The target is a bacterial DUF3990 domain-containing protein.

Target sequence: MTLYHGSNIKVNSPKLLKTQRSLDFGKGFYTTSDFEQARKWAERTARIRESGEGVVSCYEFPDSAFESLSVLRFEKADAAWLEYVTKNRRGNETVSDYDLVVGPVANDQTFPTILLYLDGYIDAQSAIRQLLPQKLKDQYTFKTEKSLSLLRFVEGRKI

Starting binder: GEKARYEEFKRLRRRLAAKHREYRSSGLPVTALGVTQEDFDRYRELFAEFPEFLDTPEVQRQAAQAFALHLAFQAAQ

Co-folded model of the target and the binder:
């Protein structure tokens, strides 16, 4: 399958950086199967850093790799997903037992709900009710060097 | 330009977060705090442009306070 990473620079050799911030799925290398989602990330990153023109890095990830990896998959933004995202964003992430985490990605329409839940302004039931109807794009977060070794760089596309 | 919009985003976040703290401590209705629909519309627009929630727990907390104030404002309409 083809995976995309949006940034202000081309990423030929993705790495797991010890100084990475813990996002929705914790520390790792974040990709998506949706080119438009990666393009939006690239555009935002280039604007914020005032550097580069935005680049979508394209990779091939063999479907057979899922059989050799320990994978945590969320099918929707449900209670289990919300608990995982909340834990990671509060910095309570422990050593991961998974090579790859797959599931819905938060966006500018869902982040307010997540932030409100994190700080206790709304309860989990209210948060899930707002999140479940959303048609969210998939996110593939590479957590280990083993999983990254199966991600093959193809090209960078300037946006 | 974009740098000016990012500075505006940070100022607006801080202002709305401070107004939320005033709302919580004062007993005043949200409509008495000098916040407008335009403030929340502009904040949402800038939030979509700049993924500020990625920076620090403190910035995330301030963003949550701004959105919580928006909820109270909507409920008062």

None of these binders has been made or tested, so every structure and binding effect here is a prediction.

The proline 51 to tyrosine mutant is predicted to bind the target far better than the starting design. Proline at this spot in the binder's second helix rests against target Ile48, whereas the tyrosine ring reaches target Asn107, Asp108 and Phe111. Around it, binder Tyr6 takes over the Ile48 contact and binder Lys3 pairs with target Glu50, although binder Phe53 and Leu54 give up some packing. I would attribute the gain to the broad aromatic surface, perhaps helped by removing a proline from a helix. This mutant becomes the running best.

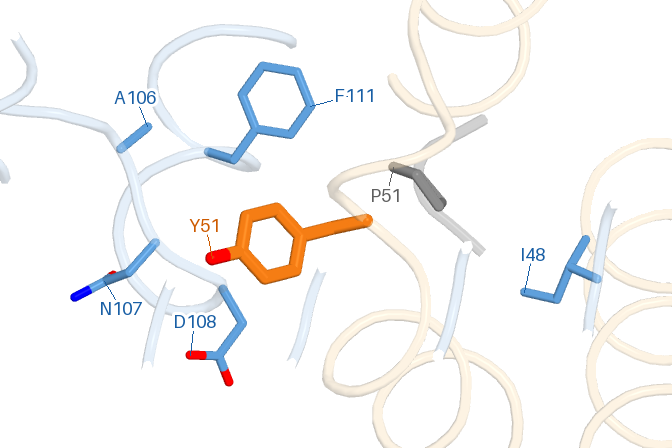
Proline 51 to tyrosine, with the old side chain gray, the new one orange, and target Ile48, Asn107, Asp108 and Phe111 blue. The close-ups each come from a single predicted structure, whose polar contacts are dashed; some don't hold up in repeat predictions, and the text doesn't count them.

After glutamate 2 to tyrosine, tyrosine 6 to lysine and tyrosine 51 to tryptophan, predicted binding is on par with the running best. The tryptophan keeps the tyrosine's partners and extends to target Ala106. In the first helix, however, binder Tyr2 lies against target Arg47 without the old salt bridge, and binder Lys6 lets go of target Ile48. Gains and losses may cancel, and none of these mutations is kept.

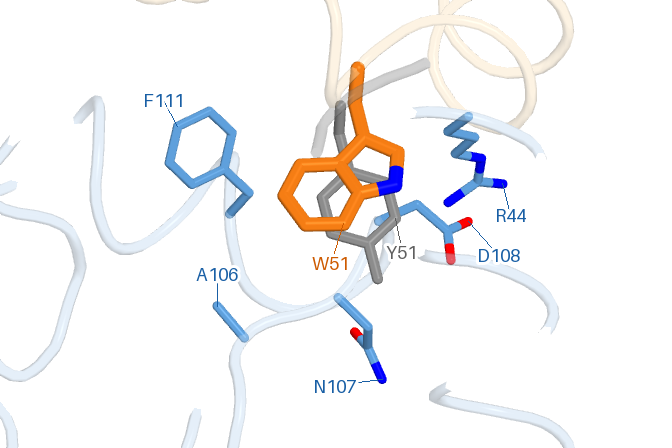
Tyrosine 51 to tryptophan, with target Ala106, Asn107, Asp108 and Phe111.

Glutamate 49 to glutamine together with glutamine 60 to leucine is predicted to make the binder bind better. In the third helix, binder Gln60 hydrogen-bonds to target Ser22 and Arg89 while lying against Phe111 and Leu115. Leucine gives up those bonds but nestles among target Arg89, Phe111, Leu115 and Leu118, a largely greasy patch that should suit it. Binder Gln49 only grazes target Arg44, losing a backbone hydrogen bond. Leucine looks the likelier contributor, though the pair is not separated, and both enter the running best.

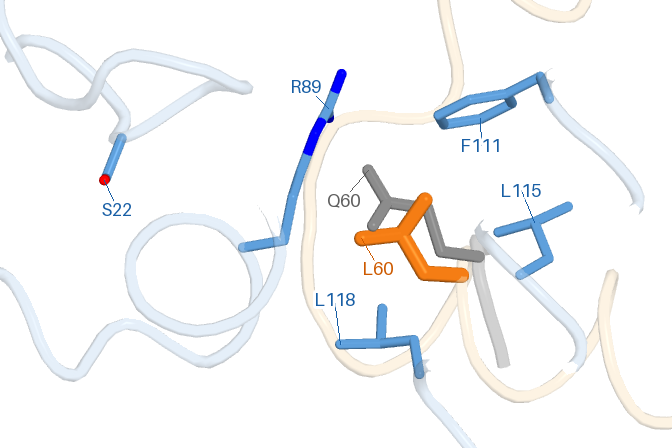
Glutamine 60 to leucine, with target Ser22, Arg89, Phe111, Leu115 and Leu118.

Relative to the running best, the combination of aspartate 55 to glycine, valine 59 to glutamate and leucine 71 to glutamine is predicted to bind worse. Glycine removes the salt bridge from the binder's loop to target Arg21, and binder Gln71 keeps little of the leucine's contact with target Leu116. Binder position 59 has no stable partner with either side chain. The blame cannot be divided from this mutant alone, and it is set aside.

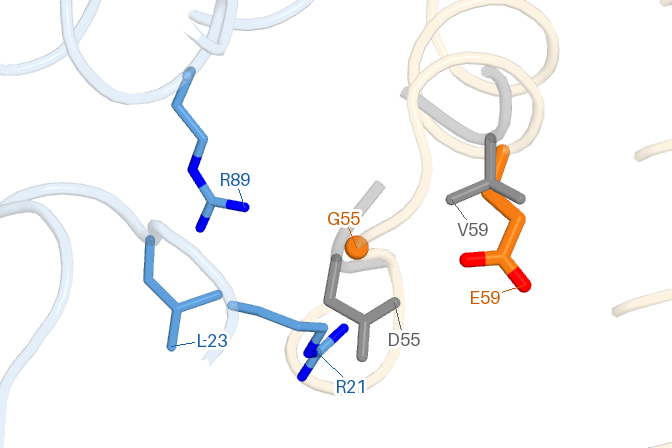
Aspartate 55 to glycine and valine 59 to glutamate, with target Arg21, Leu23 and Arg89.

As for aspartate 55 to glycine and valine 59 to glutamate on their own, the prediction is again looser binding. The decline therefore does not require the mutation at binder position 71. The salt bridge to target Arg21 is gone, and binder Glu59 comes too lightly against that arginine to replace it. I suspect the lost charge pair, or a floppier loop with glycine in it. Neither mutation is retained.

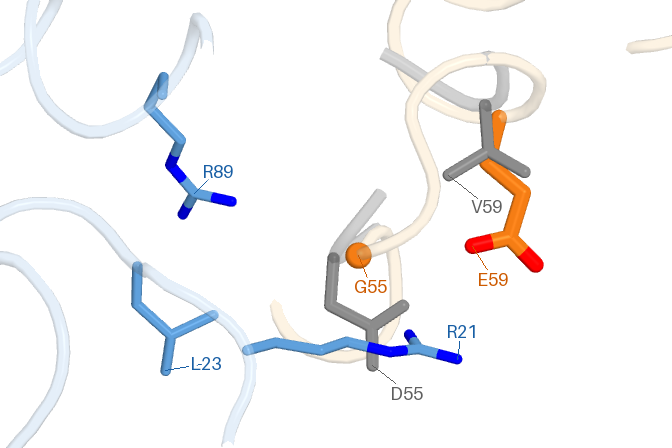
Aspartate 55 to glycine and valine 59 to glutamate, beside target Arg21 and Arg89.

In this model, glutamine 49 to glutamate, phenylalanine 53 to glutamate and leucine 60 to glutamine appear to leave the binder worse at binding. Two of these are reversions, and binder Gln60 keeps only target Leu115 from the leucine's patch. Binder Phe53 lies across target Trp41, Arg44 and Ile48; glutamate gains a salt bridge to that arginine but loses the tryptophan. The new charge pair seems insufficient to offset the hydrophobic packing lost at both sites, and the running best stands.

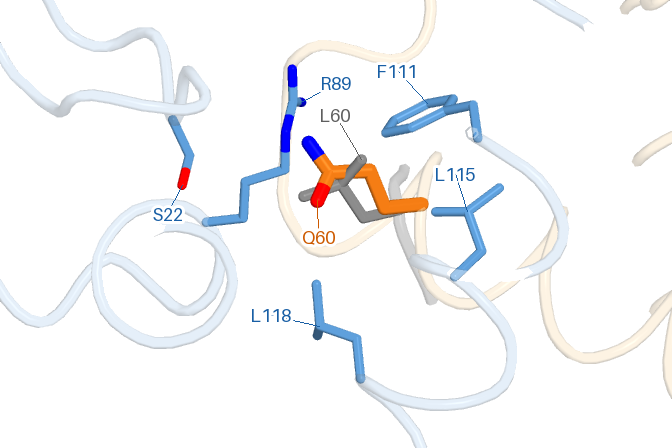
Leucine 60 to glutamine, with target Arg89, Phe111, Leu115 and Leu118.

The alanine 64 to valine mutant is expected to bind far worse. Both side chains, in the binder's third helix, meet target Leu115, Asp119 and Tyr121, so the partners alone do not explain it. My reading is that alanine already fills the space, and that a branched side chain nudges the helix away. That would fit binder Leu60 losing its contact with target Leu118. Alanine stays.

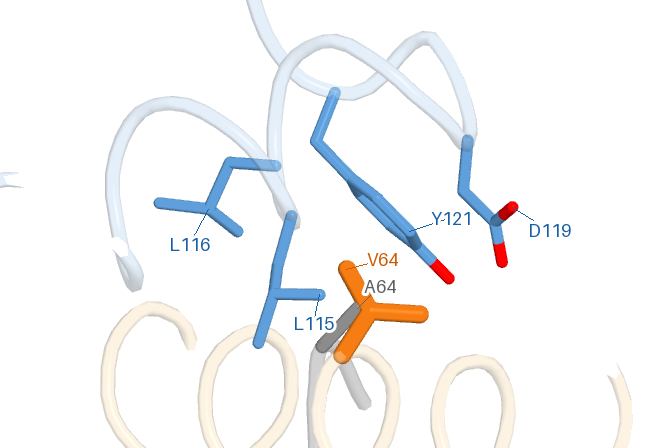
Alanine 64 to valine, with target Leu115, Asp119 and Tyr121.

Binding after glutamate 52 to asparagine and alanine 63 to proline is predicted to be worse than that of the running best. Locally little changes: binder Asn52 still lies on target Trp41, and position 63 still just brushes target Leu115. But binder Phe53, Leu60 and Ala64 lose target Trp41, Leu118 and Tyr121, respectively. A proline distorting the third helix could cause such scattered losses, though the asparagine may contribute. Both are dropped.

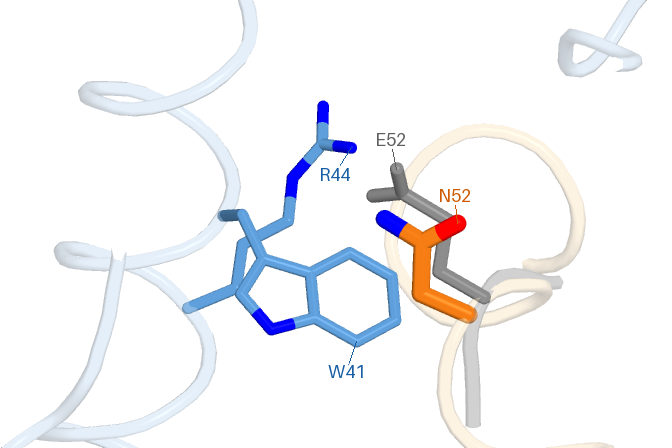
Glutamate 52 to asparagine, with target Trp41 and Arg44.

Alanine 48 to isoleucine with tyrosine 51 to asparagine is expected to make the binder bind far worse. Binder Tyr51 covers target Asn107, Asp108 and Phe111 and hydrogen-bonds to the Asp108 backbone, whereas the short asparagine retains only Phe111. Binder Ile48 meets target Asp108 as alanine does. Losing the ring is the obvious suspect, but extra hydrophobic bulk against an aspartate may also cost something. The running best is unchanged.

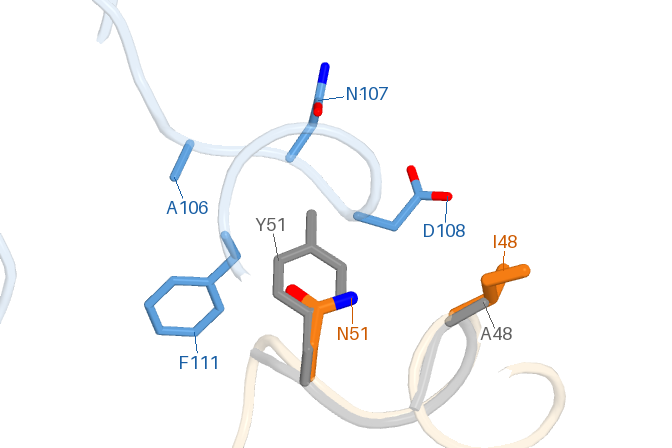
Tyrosine 51 to asparagine and alanine 48 to isoleucine, with target Asn107, Asp108 and Phe111.

Compared with the running best, phenylalanine 47 to lysine, tyrosine 51 to histidine and glutamate 52 to serine together give far worse predicted binding. No reliable complex emerges, so there are no new contacts to inspect. Binder Phe47 normally sits on target Asp108, Phe111, Pro112 and Leu115, a mostly nonpolar surface that should be a poor home for lysine. Shrinking the ring at binder position 51 and the side chain against target Trp41 may compound this. All three are discarded.

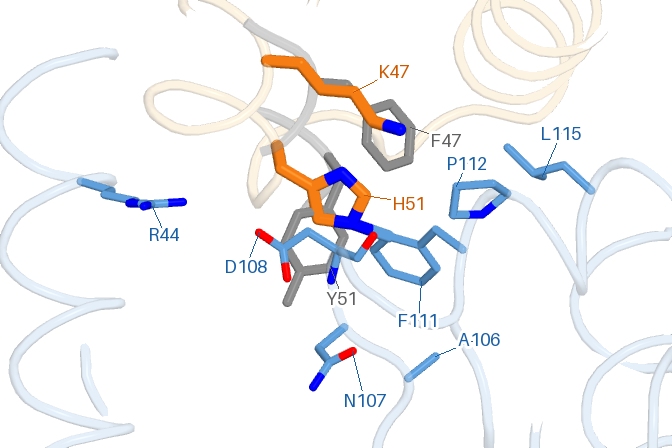
Tyrosine 51 to histidine and phenylalanine 47 to lysine, with target Asp108, Phe111, Pro112 and Leu115.

For tyrosine 6 to serine, aspartate 55 to tyrosine and alanine 64 to leucine, the prediction is much looser binding. Again the binder cannot be placed with confidence. The mutations remove the ring that meets target Ile48 and the charge that pairs with target Arg21, and add bulk facing target Leu115 and Tyr121. Given the valine result, crowding at binder position 64 is plausible, though not isolated here. Nothing carries forward.

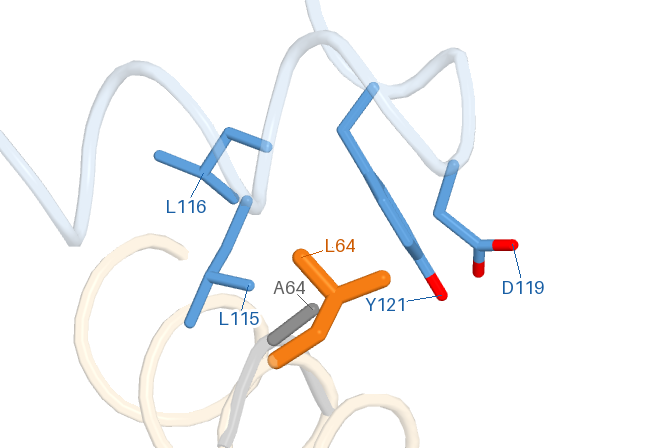
Alanine 64 to leucine, with target Leu115, Asp119 and Tyr121.

In the model, leucine 60 to phenylalanine and alanine 64 to glutamate appear to weaken binding. Binder Phe60 keeps the leucine's partners. Binder Glu64 finds a salt bridge with target Arg90 but abandons Asp119 and Tyr121, while binder His20, Phe47 and Ala48 also lose packing. The binder seems to shift to accommodate the larger side chains, and an acid near target Asp119 may be unwelcome. The running best stays as it is.

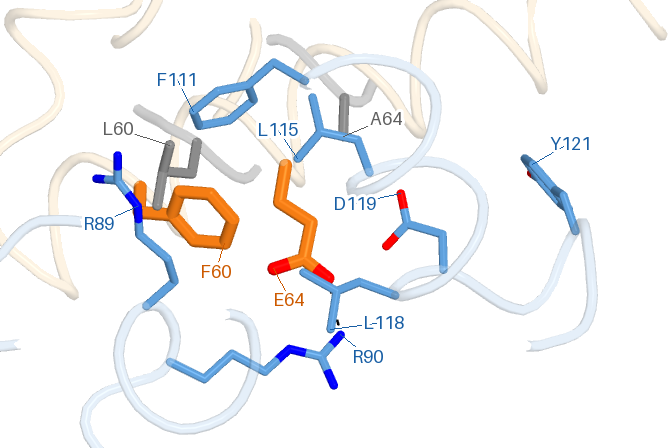
Leucine 60 to phenylalanine and alanine 64 to glutamate, with target Arg90, Leu115, Asp119 and Tyr121.

The alanine 48 to serine mutant is predicted to bind about as well as the running best. Serine keeps the contact with target Asp108 and adds a hydrogen bond to it. Presumably that bond only repays the cost of taking both polar groups out of water. Alanine is retained.

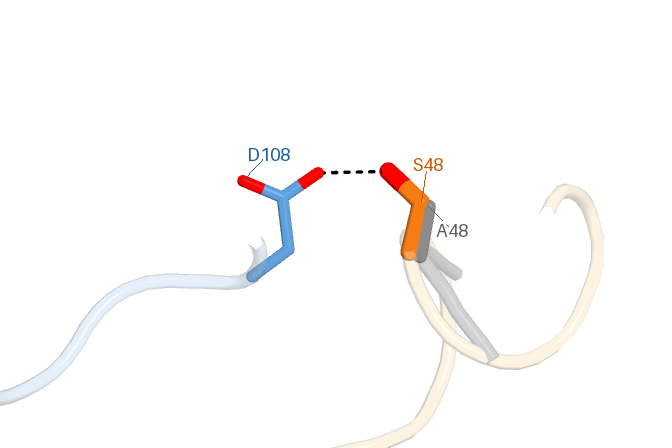
Alanine 48 to serine, with target Asp108.

After glutamate 2 to threonine, proline 57 to leucine and leucine 71 to glutamine, predicted binding is better than that of the running best. Binder Leu57, early in the third helix, settles against target Arg90, which proline hardly reaches, and binder Arg61 gains a salt bridge to target Asp119. These gains may outweigh the losses, since binder Thr2 touches target Arg47 without a salt bridge and binder Gln71 nearly leaves target Leu116. No mutation can be credited alone, and all three join the running best.

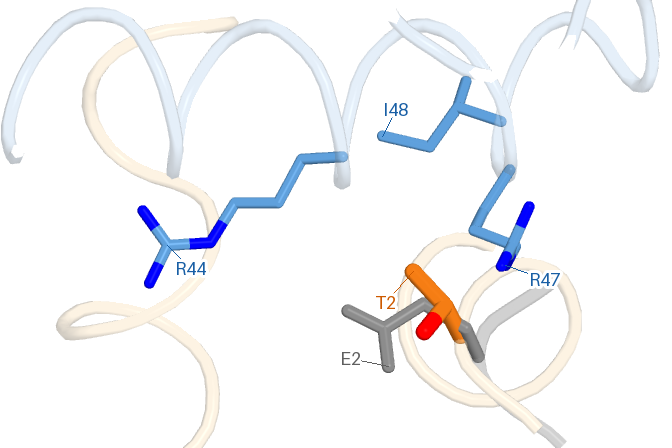
Glutamate 2 to threonine, with target Arg44, Arg47 and Ile48.

Alanine 48 to leucine, glutamate 52 to lysine and leucine 57 to valine are together predicted to make binding far worse. Binder Lys52 still lies on target Trp41, but replaces a salt bridge to target Arg44 with a like charge. The shorter binder Val57 scarcely reaches target Arg90, and binder Leu48 again puts bulk against target Asp108. Any of these could hurt, with the charge reversal my first suspect. None is kept.

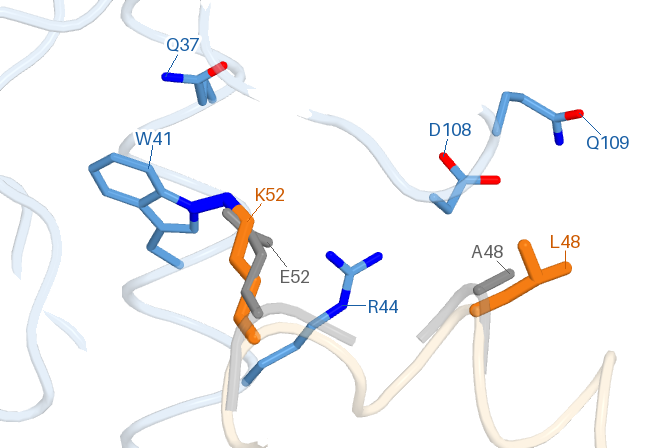
Glutamate 52 to lysine and alanine 48 to leucine, with target Trp41, Arg44 and Asp108.

Against the running best, the mutant with glutamine 49 to methionine, arginine 61 to isoleucine and alanine 68 to leucine is computed to bind far worse. Isoleucine cannot make the arginine's salt bridge to target Asp119, and the backbone hydrogen bond from binder position 49 to target Arg44 disappears. Binder Leu68 adds target Leu116 to its contact with Tyr121, but binder His20 and Ala64 both lose that tyrosine, as though the leucine wedges them off. This mutant is set aside.

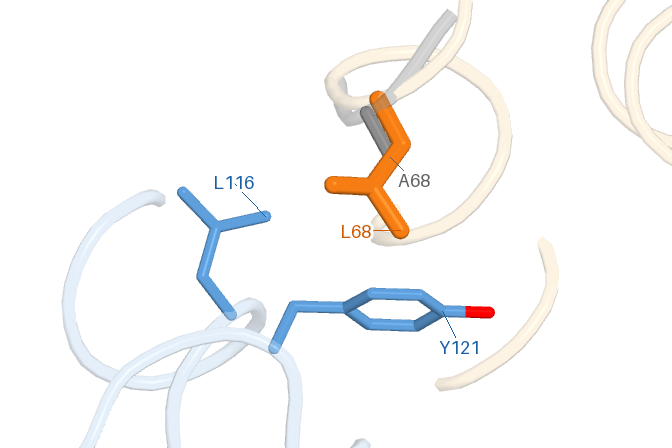
Alanine 68 to leucine, with target Leu116 and Tyr121.

With tyrosine 6 to asparagine and phenylalanine 53 to arginine, the binder is expected to hold the target much more loosely. Binder Phe53 spans target Trp41, Arg44, Thr45 and Ile48, while arginine keeps only Ile48 and brings a positive charge near the target's own arginines. Binder Asn6 and Phe50 both lose target Ile48, and binder Lys3 loses its salt bridge to target Glu50. Removing both rings seems to unravel the packing on this target helix, and neither mutation is adopted.

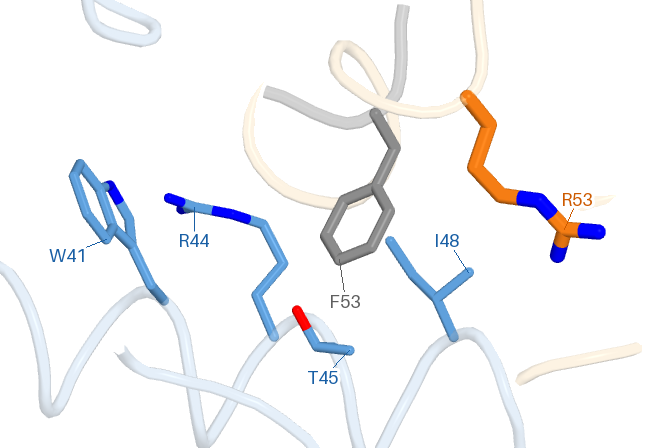
Phenylalanine 53 to arginine, with target Trp41, Arg44, Thr45 and Ile48.

The best design overall carries glutamate 2 to threonine, glutamate 49 to glutamine, proline 51 to tyrosine, proline 57 to leucine, glutamine 60 to leucine and leucine 71 to glutamine. It is predicted to bind far better than the start, with a confidently modelled interface.

Final binder: GTKARYEEFKRLRRRLAAKHREYRSSGLPVTALGVTQEDFDRYRELFAQFYEFLDTLEVLRQAAQAFALHQAFQAAQ

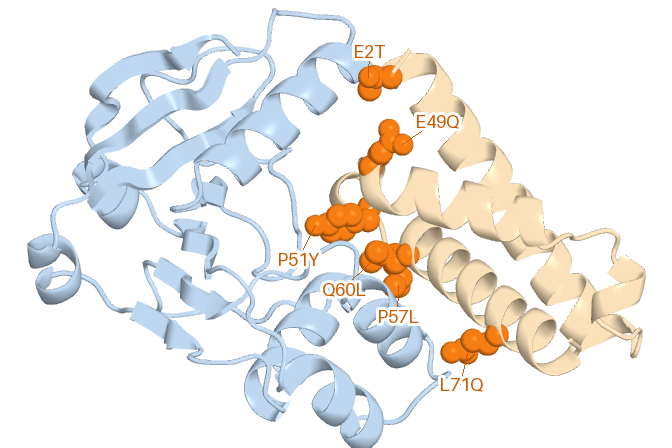
The final complex, with the target pale blue, the binder pale orange, and side chains that differ from the start as orange spheres.

The predictions favor a large aromatic at binder position 51, against target Asn107, Asp108 and Phe111; tyrosine there is the only gain traced to a single mutation. Around it, they favor hydrophobic cover of the target's Phe111 to Leu118 stretch by binder Phe47, Leu60 and Phe67, the last never varied. On the neighboring target helix, binder Phe53 and Tyr6 supply rings for the Trp41 to Ile48 surface, and binder Leu57 adds packing on target Arg90.

The favored designs also pair binder Glu52 with target Arg44, binder Arg61 with target Asp119, and binder Lys3 with target Glu50. Binder Asp55 looks worth keeping, although its pairing with target Arg21 is not evident in the final model. Small side chains are preferred where the surfaces meet closely: alanine at binder position 64 above all, probably alanine at 68, and alanine or serine at 48. On evidence mostly from combined mutations, the predictions argue against bulk at those sites, polar replacements for Phe47, Tyr51 or Phe53, positive charge beside target Arg44, and proline within the third helix.